# Shaping a minibinder against a ParE-like toxin domain

A phenylalanine sits on a strand of this bacterial ParE-like toxin domain-containing protein, in a site that mixes nonpolar side chains with charged ones. The binder is a 94-residue helical miniprotein.

Target sequence: MKHTASARFWDCLEKLPAEIRSLARRNFALLRVDPAHPSLQLKPLGAARVYSVRVGLHYRALGLRVDGGVHWFWIGSHAEYDKLVG

Starting binder: QNENEKLFSPKNARAFARIIIKARGFKDEKALEKVLDKIEKFYEEVLKRGDEKLFEFASQALKKRFIEEDKLTKESVELVFEVMRSDVKKRLKQ

Structure prediction before any mutation:
């Protein structure tokens, strides 16, 4: 399963604290090598075609399932994530 | 994972569209509901008619209106319609 991120995902990332930006890049690299790694908690959302992954304790990223993989389009705080999917 | 592909409904299309559009920063909730109403009705009509080519042609007009009139970003519109297009293709050819 292939994992890519859009330019707009990286634009969202630039608005986050530097520590979180570093962690997101590490997790994205891990996602390509070991998507089942427990720290990622990669899972489908109840609404079809959207996946989430953990970025540290307080952040999440959202991706869209596409042919051949997942295309990541959003990253933000856990509080904002809850408002989007809750 | 296959469960989601079997159950993609007009309401599921509306839910995905809400997530994608809000994630891209659209803040006018009243306008958002009108956009989502149109998306749900469009998808429902495509499924009722069972014609993938109808989806391709009719969606171009809607995408243009959403960008020009409702001020949605091109990326959010393309992502929303990609989700619907992929599912329409699966439902109508399988």
């Amino acid at each position: 399963m292939k994992h890519t991120a859009s330019a707009r995902f990286w634009d969202c990332l630039e608005k986050l604290p530097a520590e979180i930006r570093s962690l997101a890049r590490r997790n994205f690299a891990l996602l390509r090598v070991d998507p089942a790694h427990p720290s990622l908690q990669l899972k489908p959302l109840g609404a079809a075609r959207v996946y989430s992954v953990r970025v540290g304790l307080h952040y999440r990223a959202l991706g869209l399932r596409v042919d051949g993989g997942v295309h990541w389009f959003w990253i933000g705080s856990h509080a904002e994530y809850d408002k989007l999917v809750g | 994972q296959n469960e989601n592909e079997k159950l993609f409904s007009p309401k599921n299309a509306r839910a995905f569209a809400r997530i994608i559009i809000k994630a891209r920063g659209f803040k006018d909730e009243k306008a958002l509901e009108k956009v989502l109403d149109k998306i749900e009705k469009f998808y429902e009509e495509v499924l009722k008619r069972g014609d993938e080519k109808l989806f391709e042609f009719a969606s171009q007009a809607l995408k243009k209106r959403f960008i020009e009139e409702d001020k949605l970003t091109k990326e959010s519109v393309e992502l929303v319609f990609e989700v619907m297009r992929s599912d329409v293709k699966k439902r109508l050819k399988q």

The structures and outcomes here are computed, so they are plausible but have not been measured. Each mutant is compared with the reference, meaning the best design so far. At the start, binder helices 1 and 4 both rest against that phenylalanine, the target's Phe73.

## 1. T73S and V83N

Binder Thr73, in a loop, has no lasting target contact, while Val83 in helix 4 rests on target Leu64. Would this mutant be preferred over the reference?

No, the reference is predicted to bind better. The mutant cannot be placed reliably on the target, possibly because polar asparagine makes a poor partner for leucine.

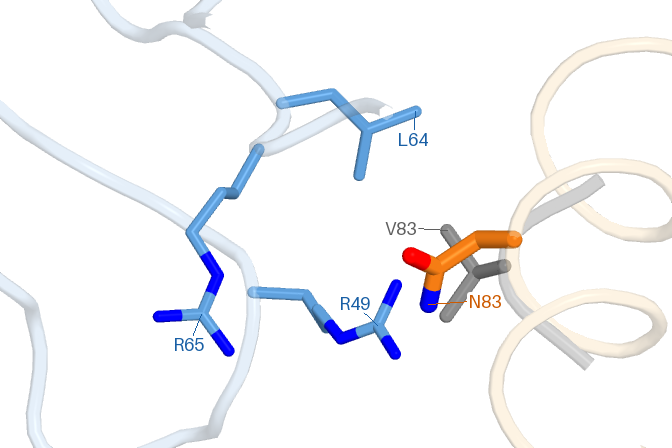
V83N is overlaid on the earlier pose, with the old side chain gray, the new one orange, and target Arg49, Leu64 and Arg65 blue. Dashes in these pictures mark polar contacts in a single prediction; the discussion ignores those that don't recur across predictions.

## 2. I19R and R24E

In binder helix 1, Ile19 grazes target Leu62 and Leu84, while Arg24 lies against target Arg8 and hydrogen-bonds to the Phe73 backbone. Do these substitutions leave binding better or worse?

Worse, by prediction, and no dependable pose emerges. Glutamate ought to suit Arg8, so suspicion falls on putting arginine among leucines, though neither substitution is tested alone.

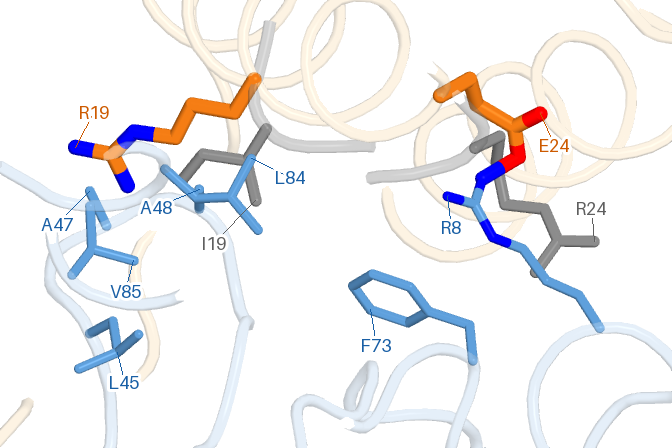
R24E and I19R are shown with target Arg8, Phe73, Leu84 and Val85.

## 3. F16A and S86L

Binder Phe16 in helix 1 brushes target Ala48 and Val50, and Ser86 in helix 4 has no regular partner. Should this pair be avoided?

No, it boosts predicted binding and becomes the reference. Ala16 lightly meets target Ala47 and Val50, Leu86 settles against Val66 and Asp67, and binder Lys89 gains a salt bridge to Asp67. Shedding a little-used ring and adding packing may both help.

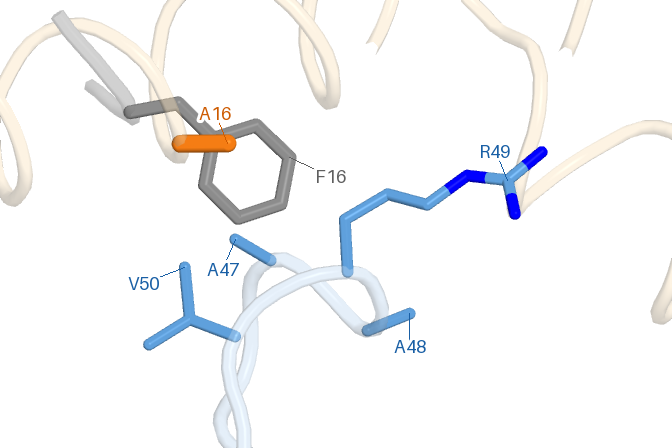
F16A is shown with target Ala47, Ala48, Arg49 and Val50.

## 4. R24H

Binder Arg24 hydrogen-bonds to the backbone of target Phe73 but holds its positive charge beside Arg8. How does histidine affect binding?

Positively, in the model, and R24H is carried forward. His24 lies against both target residues, and binder Ala23 gains a backbone hydrogen bond to Arg8. Ala23 leaves target Leu84 and the Lys89 salt bridge lapses, but relief of repulsion by a mostly neutral side chain probably outweighs these losses.

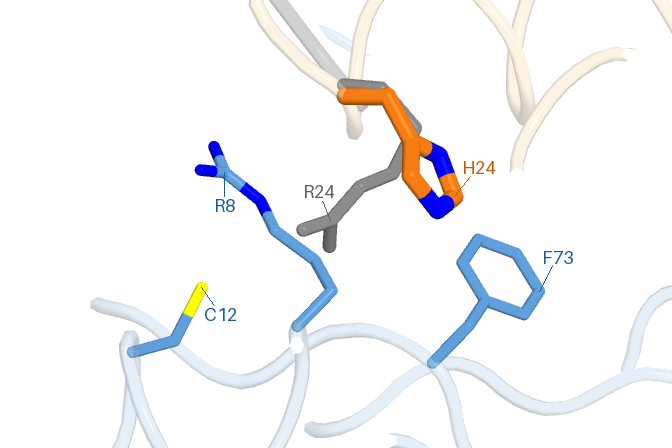
R24H is shown with target Arg8, Cys12 and Phe73.

## 5. K6A and L86D

Binder Lys6, in a loop, touches target Ala47, and Leu86 touches target Val66. Does this mutant improve on the reference?

No, computed binding is on a par, so the reference stays. Ala6 makes a backbone hydrogen bond to target Arg49, and Asp86 bonds to the Asp67 backbone, close to its like charge. Binder Ile19 and Ile20 also gain packing, so gains and penalties may cancel.

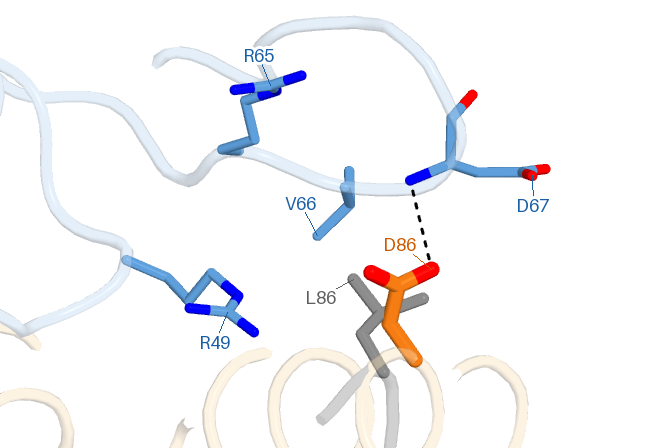
L86D is shown with target Arg49, Arg65, Val66 and Asp67.

## 6. E3D and A23V

Binder Glu3, in a loop, forms a salt bridge with target Arg65. Ala23 in helix 1 nestles against target Phe73 and Trp74 and bonds to Arg8. What happens to binding when both are replaced?

Predicted binding decreases. The shorter Asp3 loses Arg65. Val23 adds target Leu84, but binder His24 loses Phe73 and Glu75 loses its hydrogen bond to target Ser6. The broken bridge, crowding by valine, or both could be responsible.

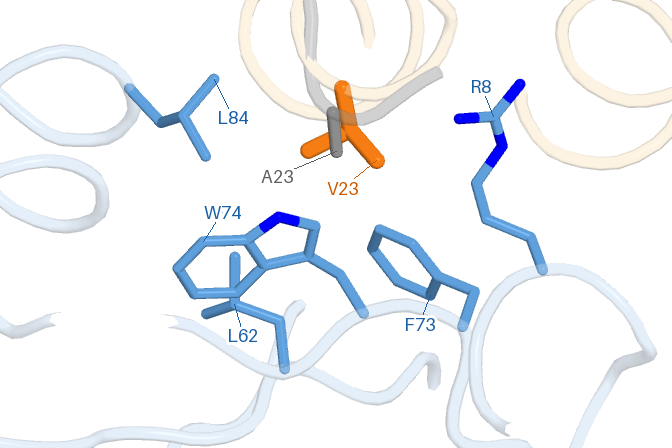
A23V is shown with target Arg8, Phe73, Trp74 and Leu84.

## 7. F8E and I19Y

Binder Phe8, in a loop, lies on target Ala48 and Arg49, and Ile19 now meets target Val85. Would this mutant engage the target better than the reference?

No, neither has a predicted edge. Glu8 makes no lasting contact, whereas Tyr19 spans target Leu45, Val50 and Val85, and binder Lys22 reaches Leu84. Broader packing by helix 1 may offset what the loop gives up.

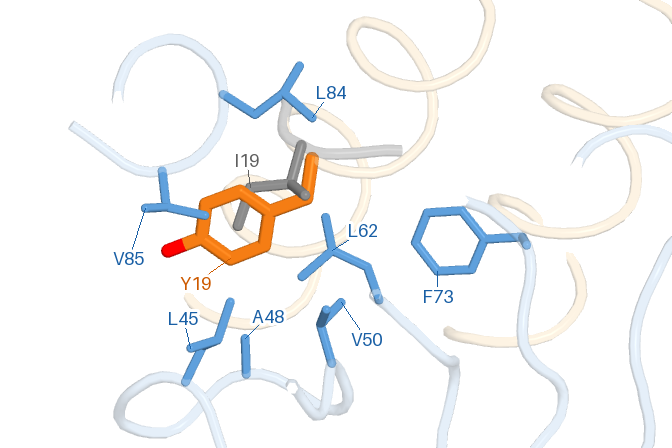
I19Y is shown with target Leu45, Val50 and Val85.

## 8. F8A and D87E

Binder Phe8 covers target Ala48 and Arg49, and Asp87 in helix 4 forms a salt bridge with that arginine. Is binding better or worse with these substitutions?

Far better, by prediction, and this mutant becomes the reference. Ala8 retains Ala48, and Glu87 keeps the bridge. Binder Asn12 gains a backbone-to-backbone hydrogen bond with Ala48, while Ala15 and Ala16 close onto target Ala47. Removing the ring may let helix 1 approach the target loop, and the longer acid may reach Arg49 more easily, but their shares cannot be separated.

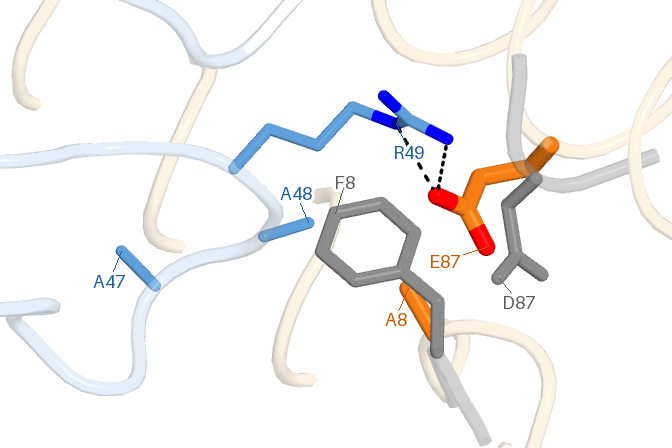
F8A and D87E are shown with target Ala47, Ala48 and Arg49.

## 9. L79S and E87K

In binder helix 4, Leu79 presses on target Leu64 and Phe73, and Glu87 pairs with target Arg49. Should these substitutions be avoided?

Yes, predicted binding drops sharply. Ser79 only skims Leu64, Lys87 forms no bridge, and binder Ala8, Asn12 and Ala15 lose their hold on the target loop. Giving up nonpolar packing and reversing a paired charge are both likely costs.

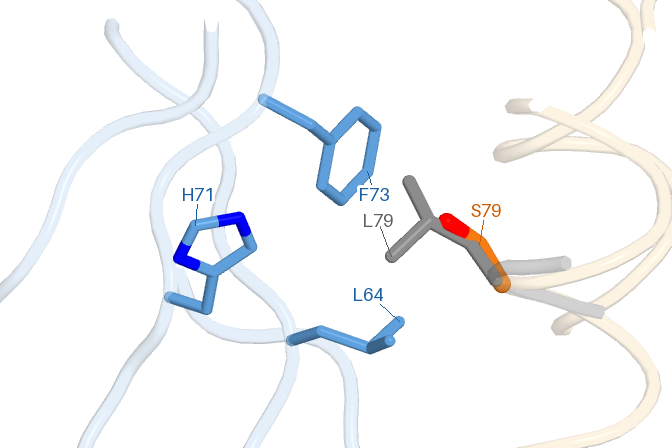
L79S is shown with target Leu64, His71 and Phe73.

## 10. I19R and E75Y

Binder Ile19 sits on target Val50 and Val85, while Glu75 in helix 4 just reaches target Ala7 and Arg8. How is binding affected?

Very negatively, in the model, which finds no convincing pose. As in mutant 2, arginine's charge may be unwelcome on a nonpolar patch, although the bulky tyrosine could contribute.

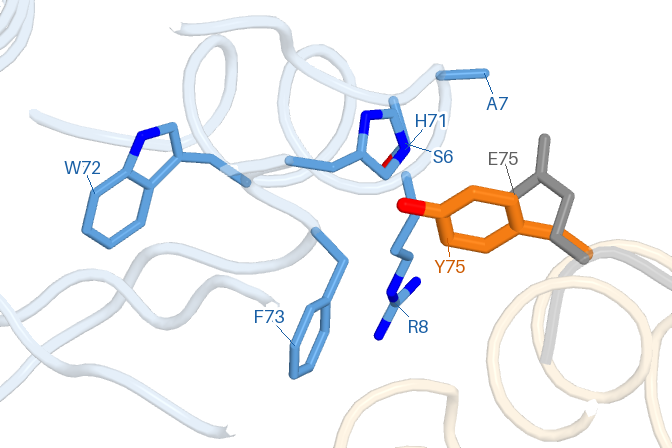
E75Y is overlaid on the earlier pose, with target Ser6, Ala7, Arg8 and Phe73.

## 11. I19V and E75A

Again, binder Ile19 starts against the two target valines and Glu75 at the fringe of Ala7 and Arg8. Do smaller side chains improve on the reference?

No, expected binding is about level. Val19 keeps only Val85, Ala75 has no regular partner, and binder Ala8 slips off target Ala48. Glu75 appears dispensable, and valine may preserve enough nonpolar contact.

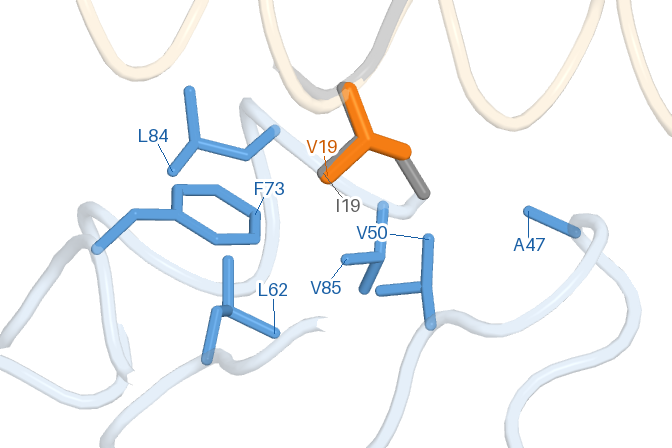
I19V is shown with target Val50, Phe73 and Val85.

## 12. H24Q

Binder His24 leans on target Arg8 and Phe73. What happens to binding with glutamine there?

Predicted binding stays put, and histidine is retained. Gln24 touches only Arg8, while binder Ile19 picks up Phe73 and Glu75 engages target Ser6 and the Ala7 backbone. This supports the idea that removing positive charge matters more than supplying a ring.

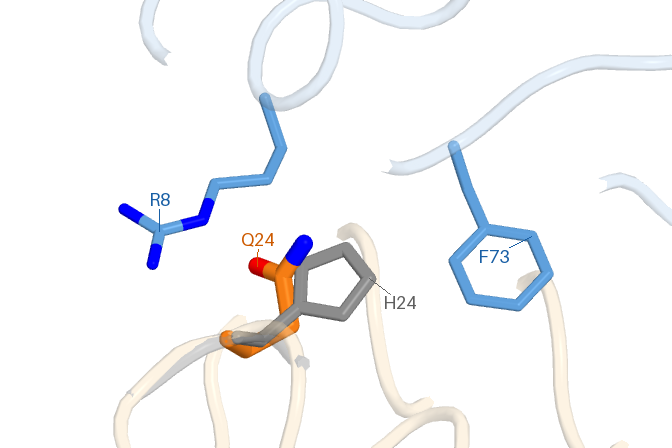
H24Q is shown with target Arg8 and Phe73.

## 13. A16I and A23V

Binder Ala16 fits against target Ala47 and Ala48, and Ala23 against target Phe73 and Trp74. Would branched side chains be preferred?

No, the reference is predicted to bind far better. Ile16 shifts to target Arg49 and Val50, and Val23 adds Leu84, but binder Ala8 and Ala15 lose their loop contacts. Asn12 trades its backbone bond for a touch on Ala47. The added bulk plausibly pushes helix 1 out of its close fit.

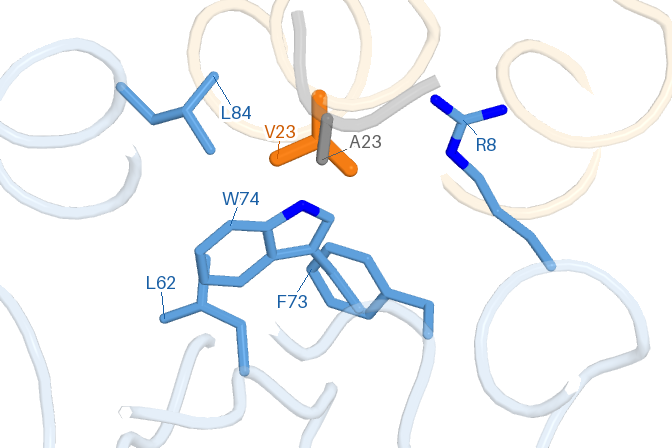
A23V is shown with target Arg8, Leu62, Phe73, Trp74 and Leu84.

## 14. L79I and L86K

Binder Leu79 spans target Leu64 and Phe73, and Leu86 spans target Arg49 and Val66. Does this pair leave binding better or worse?

Worse, as computed. Ile79 and binder Ile20 both lose Leu64, while Lys86 leaves Val66 and stays beside positive Arg49. Altered branching and an unfavorable charge could each play a part.

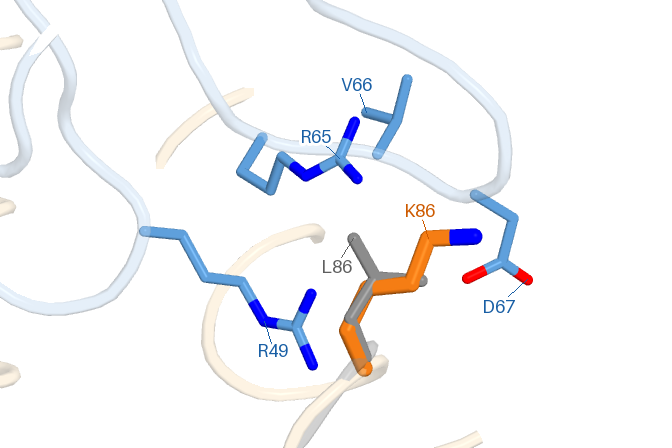
L86K is shown with target Arg49, Arg65, Val66 and Asp67.

## 15. N12V and K22Q

In binder helix 1, Asn12 shares a backbone hydrogen bond with target Ala48, and Lys22 bonds to the backbone of target Lys83. Should these substitutions be avoided?

Not necessarily; they are predicted to be neutral, and the reference stands. Val12 keeps the bond, which needs no particular side chain, and adds packing against Ala47 and Ala48. That may compensate for Gln22 merely brushing target Lys83 and Leu84.

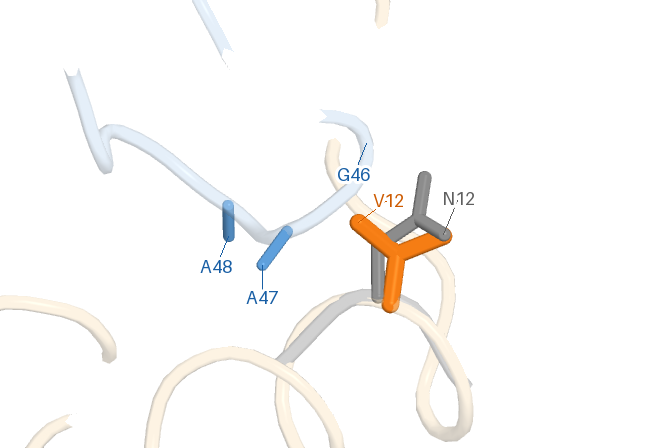
N12V is shown with target Gly46, Ala47 and Ala48.

## 16. A23F and H24W

Binder Ala23 and His24 together contact target Arg8, Phe73 and Trp74. Do large aromatic side chains improve on the reference?

No, predicted binding declines steeply, and the mutant has no trustworthy placement. There are no contacts to explain this, but one or both rings may be too large to fit.

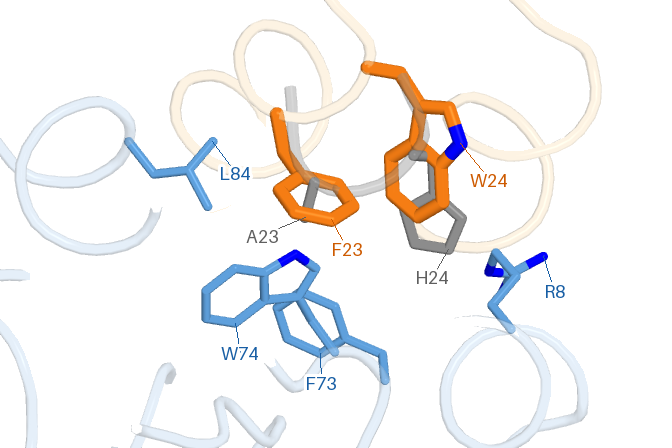
A23F and H24W are shown with target Arg8, Phe73, Trp74 and Leu84.

## What the target wants

Mutant 8 is the best design overall. It carries F8A, F16A, R24H, S86L and D87E, and is predicted to bind far better than the start.

Final binder: QNENEKLASPKNARAAARIIIKAHGFKDEKALEKVLDKIEKFYEEVLKRGDEKLFEFASQALKKRFIEEDKLTKESVELVFEVMRLEVKKRLKQ

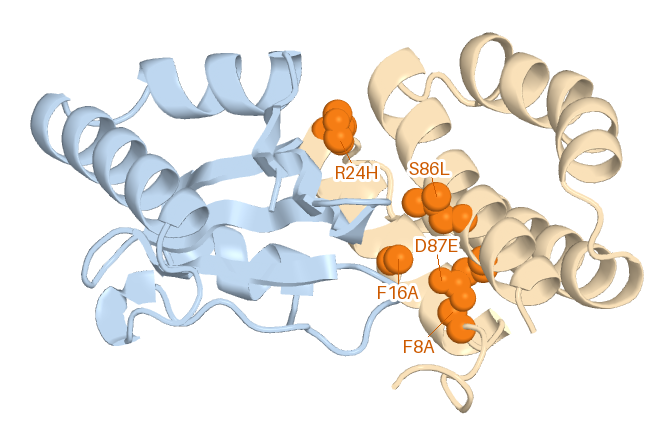
The final complex shows the target in pale blue, the binder in pale orange, and side chains that differ from the start as orange spheres.

The predictions favor a nonpolar center, with binder Ile20, Leu79 and Val83 covering the patch formed by target Leu64 and Phe73. Binder position 19 accepts isoleucine, valine or tyrosine. Alanines at 8, 15 and 16 suit the target's Ala47–Ala48 loop, alongside a backbone hydrogen bond from position 12.

Near target Arg8, they favor alanine at binder position 23 and a medium-sized, uncharged residue at 24. Near target Arg49, they favor glutamate at 87 and leucine at 86, though aspartate at 86 is tolerated in one pairing.

The substitutions to avoid are less certain, because they come in pairs. The predictions point away from bulk at binder positions 16 and 23, arginine at 19, polar residues at 79 and 83, and lysine at 86 or 87.